Researcher: The target is L-serine dehydratase from Bacillota, possibly one domain of it.

Target sequence: MKYKSMFDIIGPIMVGPSSSHTAGAARIGVEARILFGEQPDEVDISFYGSFAKTYKGHGTDVAIVGGLMGFPTDDSRIPKALKLAKAIGMNVNFQKCEEESEHPNTARLRLIKGSRQMELVGISIGGGMMEITEIDGKRVS

Starting binder: DKIKKEWEKVIEKIEKQFPGNKEIQELVKEMKKALKKGKYKELLKLLFDVILVIVDEGDDDDDIAVKLYKARDELWAASL

A model of the two together, with the target as the first chain:
């Protein structure tokens, strides 16, 4: 499977190398939106590892939603992503998962529109970088 | 140019819908400049700024924000 990154459109990473939680999370959201191909009506987001322990304190939840809605990763308005999601009718659910994950910054997203759904796993690998590791239960490169 | 024409329609709609909103009118002015220069990435950002102004004001215009968001999404998809 091939996919195209939106990072050429979004511009520079909004923070330095220490911001892997927010910038990487936003990029996971962007790639999820691109792979799904349309705006979902419902998104279930499960956090693992370090994300599960810290997502509220670092704004990871808001960053992923911002990415799903096409916010640039350095956009100072990302904190408004949940309000915009509500306004456009996208229902977002967050879960903290105690299971061990292969990577410390792991999020599982289930995107739903009507009867259609897609599940993916994304990791934030530092420096604002991300990788999608699974789509619909299948490992991807 | 089909993409340029679609952007012109969106910008005109915003301009007419919010004639007394200074912040939105300044964004419209920036969108017109960006369109003239063919800066479509900047246009996507500016349209998003318009949508957020409407949503932040929390008023009766939420239906318009939804329509503009859908238009932004279609224009973004066309740019991929």
């Amino acid at each position: 499977m091939k996919y195209k990154s939106m990072f050429d459109i979004i511009g520079p990473i909004m923070v330095g190398p220490s911001s892997s939680h927010t910038a990487g999370a936003a990029r996971i959201g962007v790639e999820a939106r691109i792979l799904f191909g349309e705006q979902p009506d419902e998104v279930d987001i499960s956090f693992y590892g370090s994300f599960a322990k810290t997502y509220k304190g670092h704004g990871t939840d808001v960053a992923i939603v911002g990415g799903l809605m096409g916010f640039p990763t350095d956009d100072s308005r990302i904190p408004k992503a949940l309000k915009l999601a509500k306004a456009i009718g996208m229902n977002v659910n967050f879960q903290k998962c105690e299971e061990e994950s292969e990577h410390p910054n792991t999020a599982r997203l289930r995107l739903i529109k009507g009867s259609r759904q897609m599940e993916l796993v994304g990791i934030s690998i530092g420096g604002g970088m991300m990788e999608i590791t699974e789509i619909d239960g299948k490992r991807v490169s | 140019d089909k993409i340029k024409k679609e952007w012109e329609k969106v910008i005109e709609k915003i301009e007419k819908q919010f004639p007394g909103n200074k912040e939105i009118q300044e964004l419209v002015k920036e969108m017109k400049k960006a369109l003239k220069k063919g800066k479509y990435k900047e246009l996507l950002k500016l349209l998003f700024d318009v949508i957020l102004v409407i949503v932040d004001e929390g008023d009766d215009d939420d239906d318009i924000a939804v329509k503009l968001y859908k238009a932004r999404d279609e224009l973004w998809a066309a740019s991929l």

Modeller: All structures and binding effects here are computed estimates that experiments would have to confirm.

Researcher: The first candidate combines I51F and D73Y. In the binder's third helix, Ile51 grazes the target's Leu84, and in its fourth, Asp73 forms a salt bridge with the target's Arg33. What happens?

Modeller: It ranks far worse, with no reliable binding pose, so the starting design remains the parent sequence. Crowding by either new ring could be responsible.

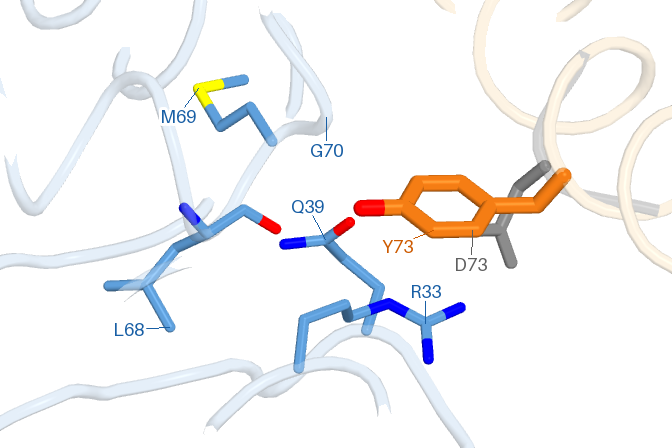
D73Y is laid onto the parent's pose near the target's Arg33 and Gly70, with the old side chain gray, the new one orange and target residues blue. Here and below, any dashes link polar atoms that lie close in one sampled model; the text goes by what most predictions agree on, which may be fewer bonds.

Researcher: What about A65V with D73W, which also replaces that salt bridge? Ala65, in the fourth helix, has no lasting target contact.

Modeller: This ranks better and becomes the parent sequence. Trp73 lies against the target's Arg33 and Gly70, while the binder's Trp76 leaves Arg33. Val65 just reaches the target's Leu84, Ala87 and Ile88. Added nonpolar contact may outweigh the lost charge pair, though neither swap can take the credit alone.

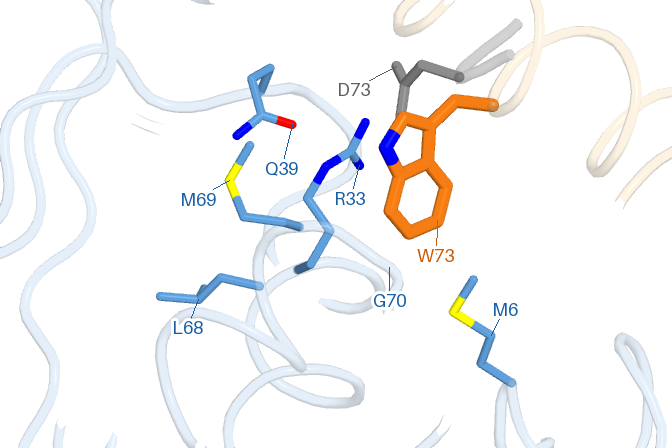
D73W is shown with the target's Arg33, Met69 and Gly70.

Researcher: Phe48, in the third helix, rests on the target's Phe71 and Leu84. How does F48L do alone?

Modeller: It ranks better, so the parent sequence now carries it too. Leu48 keeps Phe71 and trades Leu84 for the target's Arg77. The binder's Lys45 backbone gains a hydrogen bond to Arg77, Leu52 meets the target's Lys80, and Trp73 reaches the target's Met69, whose backbone loses its bond to the binder's Tyr69. Leucine's shape may let the helix settle more snugly against this loop.

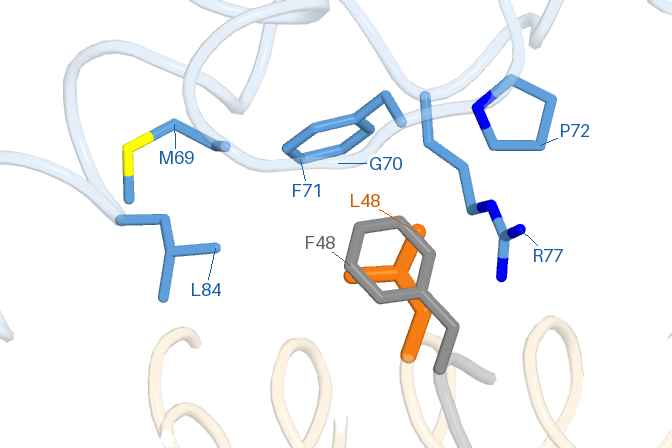
F48L is shown with the target's Phe71, Arg77 and Leu84.

Researcher: Trp76, in the fourth helix, touches the target's Met6, Ile10 and Gly70. What does W76Y do?

Modeller: The ranking is about the same, and the parent sequence keeps tryptophan. Tyr76 retains only Met6, suggesting that the other contacts add little.

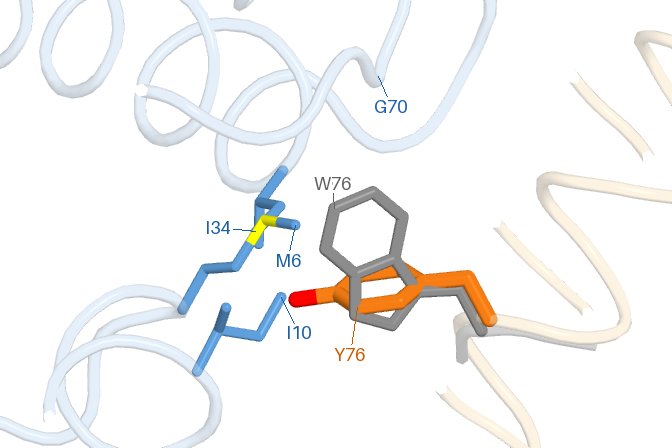
W76Y is shown with the target's Met6, Ile10 and Gly70.

Researcher: Take L48Q with Y69R. Leu48 sits on the target's Phe71 and Arg77. Tyr69, in the fourth helix, hydrogen-bonds to the target's Gln39 and packs against it, Met69, Leu84 and Ile88.

Modeller: That pair ranks far worse, and no dependable pose emerges. Both swaps put polar groups on largely greasy surface, where shedding water is probably costly.

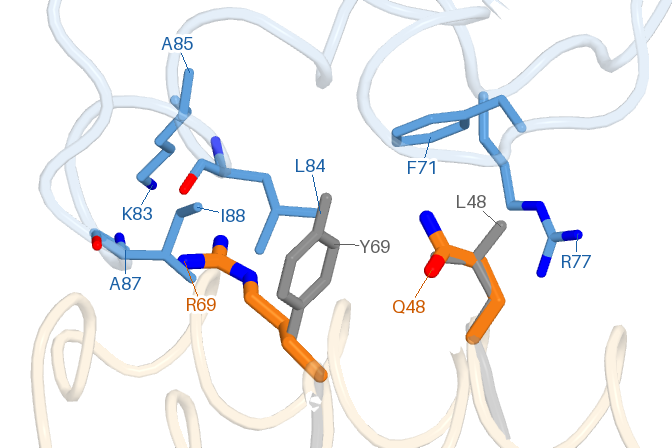
Y69R and L48Q are laid onto the parent's pose near the target's Phe71, Arg77, Leu84 and Ile88.

Researcher: And V55S with V65I? Val55, in the third helix, contacts the target's Lys83 and Ala87, while Val65 brushes its Leu84, Ala87 and Ile88.

Modeller: The candidate ranks far worse, and its placement is uncertain. Serine gives up nonpolar cover over the target helix, and isoleucine adds bulk nearby. Either might upset the fit.

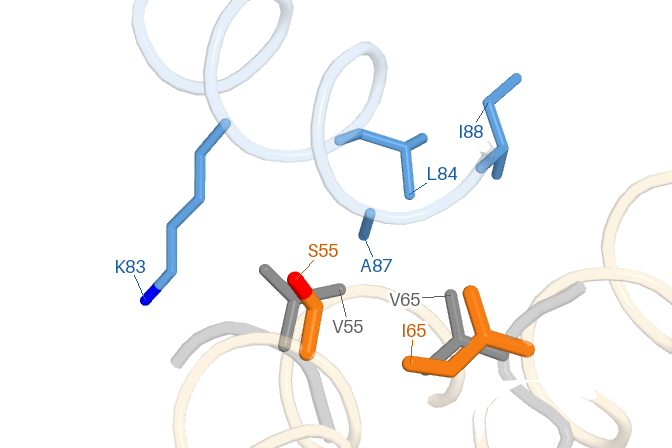
V55S and V65I are shown with the target's Lys83, Leu84, Ala87 and Ile88.

Researcher: Next are D49S and L80Q. Asp49, in the third helix, forms a salt bridge with the target's Arg77. Leu80, at the binder's tail, touches the target's Ile9.

Modeller: Together they rank far worse, without a credible pose. A charge pair and a hydrophobic contact are given up at once, so I cannot say which matters.

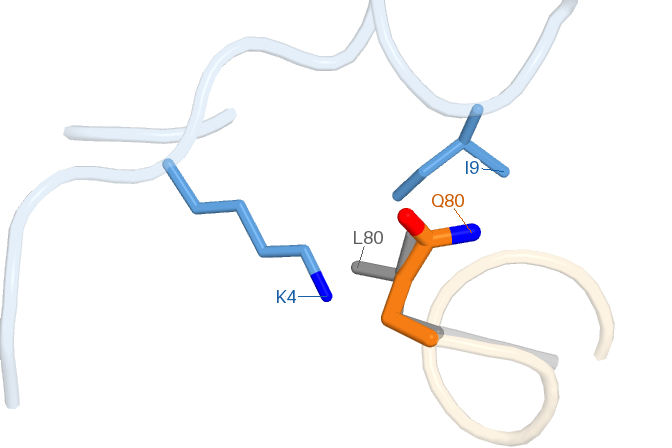
L80Q is laid onto the parent's pose beside the target's Lys4 and Ile9.

Researcher: Suppose that salt-bridging aspartate changes through D49E, alongside K41E. The binder's Lys41, in the same helix, hydrogen-bonds to the backbone of the target's Ile10.

Modeller: The result ranks far worse, with no trustworthy pose. Glutamate at 41 cannot donate lysine's hydrogen bond, which may be the problem. At 49 it keeps the charge, though its extra length could be awkward.

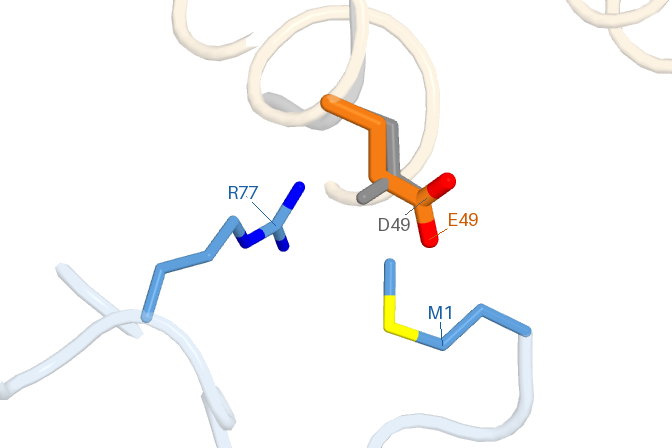
D49E is shown with the target's Met1 and Arg77.

Researcher: How about V55S with R72V? Val55 covers the target's Lys83 and Ala87, and Arg72, in the fourth helix, hydrogen-bonds to the backbone of the target's Gly70.

Modeller: It ranks far worse and finds no convincing pose. Valine's side chain cannot make that bond and is less suited to a helix. Serine at 55 has now fared badly with different partners, which casts suspicion on it without isolating it.

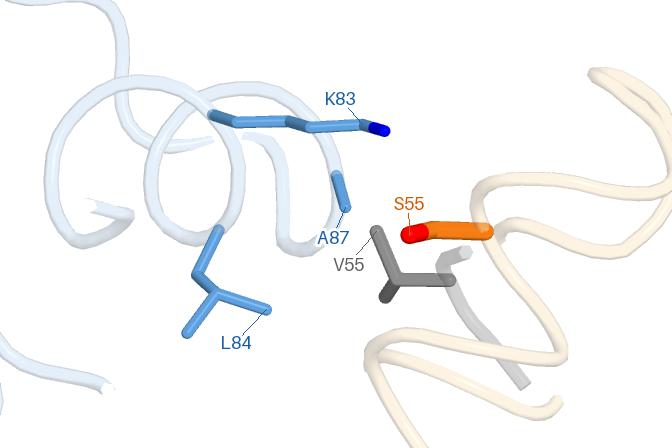
V55S is shown with the target's Lys83, Leu84 and Ala87.

Researcher: Consider D49S with L52Y. Asp49 pairs with the target's Arg77, and Leu52, a helical turn along, nestles among the target's Phe71, Arg77 and Lys80.

Modeller: This one ranks far worse, and the pose is unresolved. Tyrosine may be too large for leucine's space, although the lost salt bridge could contribute.

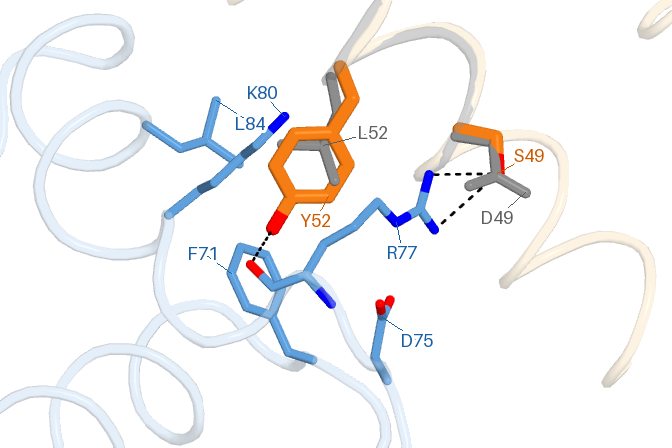
L52Y and D49S are shown with the target's Phe71, Arg77 and Lys80.

Researcher: What of L48I and Y69P? Leu48 contacts the target's Phe71 and Arg77, while Tyr69 spans its Gln39, Met69, Leu84 and Ile88.

Modeller: They rank far worse, leaving no reliable pose. Proline removes the ring and lacks the backbone hydrogen a helix needs, making it a likely culprit. Isoleucine's own effect stays hidden.

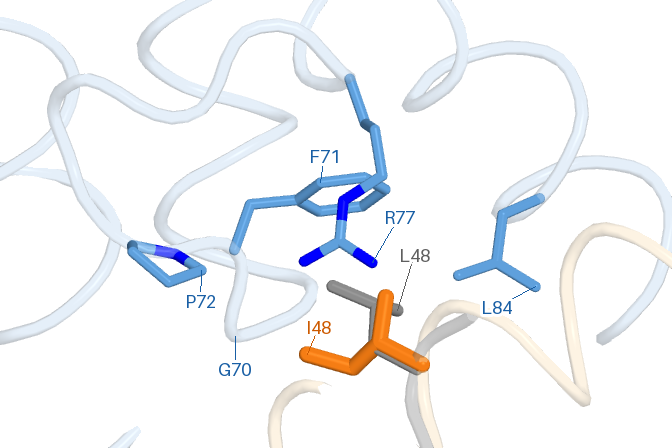
L48I is laid onto the parent's pose near the target's Phe71 and Arg77.

Researcher: Now L48M with L80H, replacing the leucine on the target's Phe71 and Arg77 and the one on its Ile9?

Modeller: The pair ranks far worse. Met48 touches Phe71 and Leu84, as phenylalanine did, and His80 has no consistent contact. The binder's Asp56 gains packing on the target's Lys80, and Tyr69 regains its bond to the target's Met69 backbone. These apparently fail to offset what the leucines supplied.

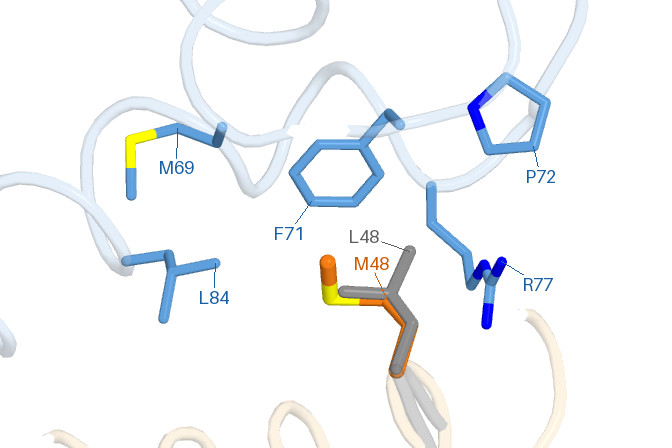
L48M is shown with the target's Phe71, Arg77 and Leu84.

Researcher: Asp56, in the third helix, forms salt bridges with the target's Lys80 and Lys83, and Arg72 bonds to the target's Gly70 backbone. How do D56L and R72Y fare?

Modeller: Their candidate ranks far worse. Leu56 packs against both lysines, and Tyr72 keeps the Gly70 bond while adding packing there. The binder's Tyr69 bonds to the target's Met69 backbone, but Val66 loses the target's Ile88. Leaving the lysines without an acidic partner is a plausible cost, though Tyr72 may share the blame.

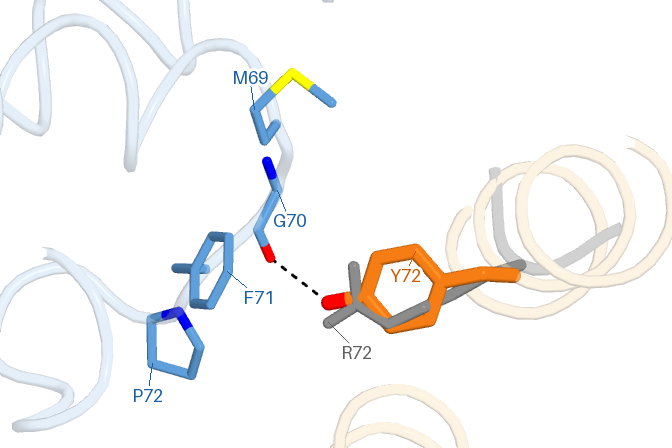
R72Y is shown with the target's Met69, Gly70 and Phe71.

Researcher: What about L52A alone, at the leucine lying among the target's Phe71, Arg77 and Lys80?

Modeller: It ranks far worse, and no clear pose remains. Here the loss belongs to a single swap. Alanine suits helices, so missing packing is the likely cause. With the tyrosine candidate, this suggests a site that favors leucine's size.

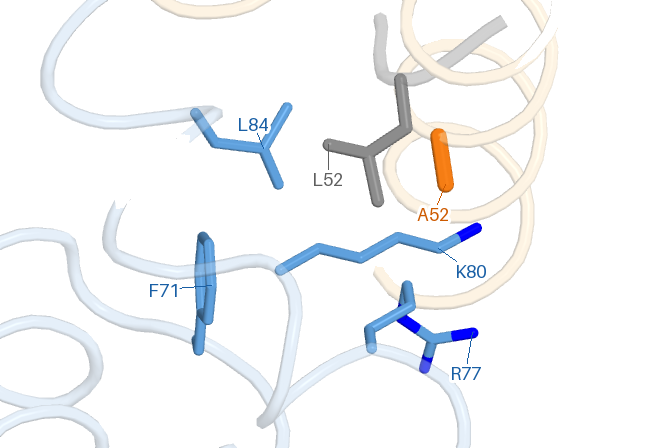
L52A is shown with the target's Phe71, Arg77, Lys80 and Leu84.

Researcher: Then E15A with K45S. Glu15, in the first helix, makes no regular target contact. Lys45, in the third, touches the target's Ile13 and Pro72, and its backbone bonds to the target's Arg77.

Modeller: This candidate ranks far better, and both swaps enter the parent sequence. Ser45 loses that packing but keeps the backbone bond and adds a side-chain hydrogen bond to Arg77. The binder's Ile51 now packs on the target's Leu84. A small, neutral hydroxyl may suit the arginine better than another positive charge. Ala15 stays clear of the target but could help the binder's fold, so the credit cannot be divided.

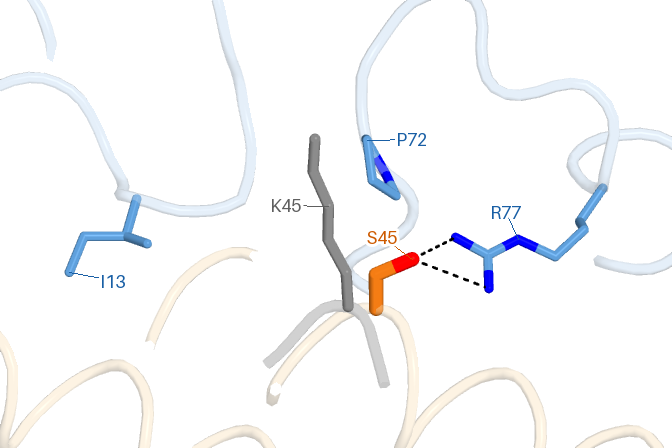
K45S is shown with the target's Ile13, Pro72 and Arg77.

Researcher: On that parent, what do D49S and V66K do? Asp49 still pairs with the target's Arg77, and Val66, in the fourth helix, leans on the target's Ile88.

Modeller: The ranking barely moves, so neither is kept. Ser49 hydrogen-bonds to Arg77, and Lys66 still touches Ile88, presumably through its carbon chain. The binder's Ile51 loses its packing on the target's Leu84. The salt bridge looks dispensable here, so earlier D49S losses may reflect the partner swaps or the older parent.

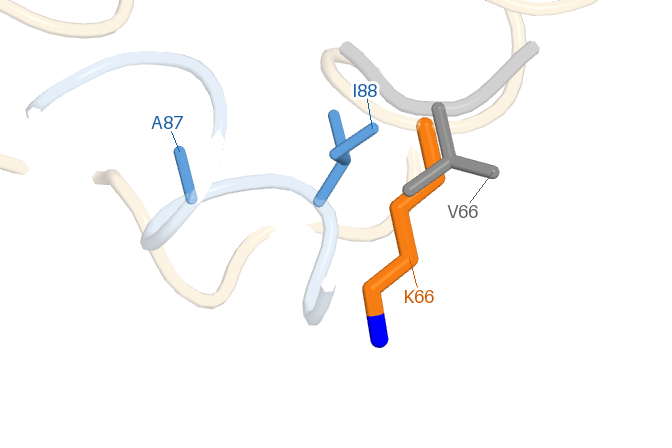
V66K is shown with the target's Ala87 and Ile88.

Researcher: And E6I with K33A? The binder's Glu6 and Lys33, in its first and second helices, have no persistent target contacts.

Modeller: It ranks about level with the parent sequence, which stands. Neither new residue engages the target. The binder's Trp76 picks up the target's Ile13, a shift these remote swaps do not readily explain.

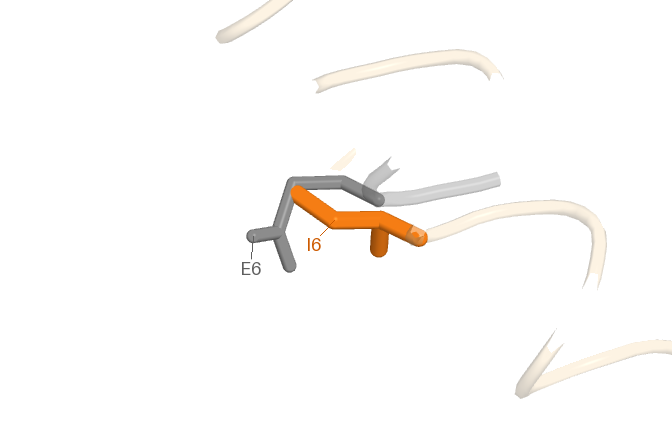
E6I is shown with no target residue close enough to draw.

Researcher: Which design is best overall?

Modeller: The one carrying E15A, K45S, F48L, A65V and D73W. It ranks far better than the start, and its interface is predicted with confidence.

Final binder: DKIKKEWEKVIEKIAKQFPGNKEIQELVKEMKKALKKGKYKELLSLLLDVILVIVDEGDDDDDIVVKLYKARWELWAASL

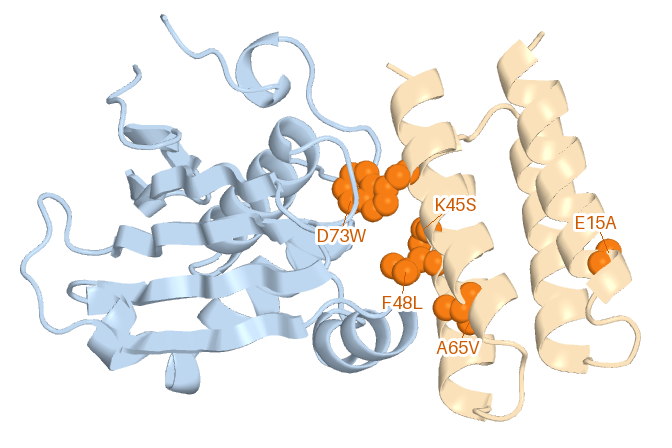
The final complex shows the target in pale blue and the binder in pale orange, with side chains that differ from the start as orange spheres.

Researcher: What does this target want from a binder?

Modeller: The predictions favor nonpolar packing bordered by polar partners, supplied by the binder's third and fourth helices. Leucines at 48 and 52, the best-isolated preferences, cover the target's Phe71 and Arg77. Ile51, Val55, Val66 and Tyr69 cover the target's helix from Lys83 to Ile88, with Tyr69 also bonding to its Gln39. Trp73 lies across the target's Val30, Arg33, Met69 and Gly70. Trp76 now meets the target's Ile34, though tyrosine served about equally in an earlier parent.

Around that core, the favored design offers the target's Arg77 a small hydroxyl at 45 and an acid or serine at 49. It has an acid at 56 for the target's Lys80 and Lys83, and a hydrogen-bond donor at 72 for its Gly70 backbone.

The clearest thing to avoid is shrinking Leu52 to alanine. On weaker evidence from paired swaps, the predictions also discourage bulky rings at 51 or 52, polar residues at 48, 55 or 80, arginine or proline at 69, glutamate at 41, and losing the charge at 56.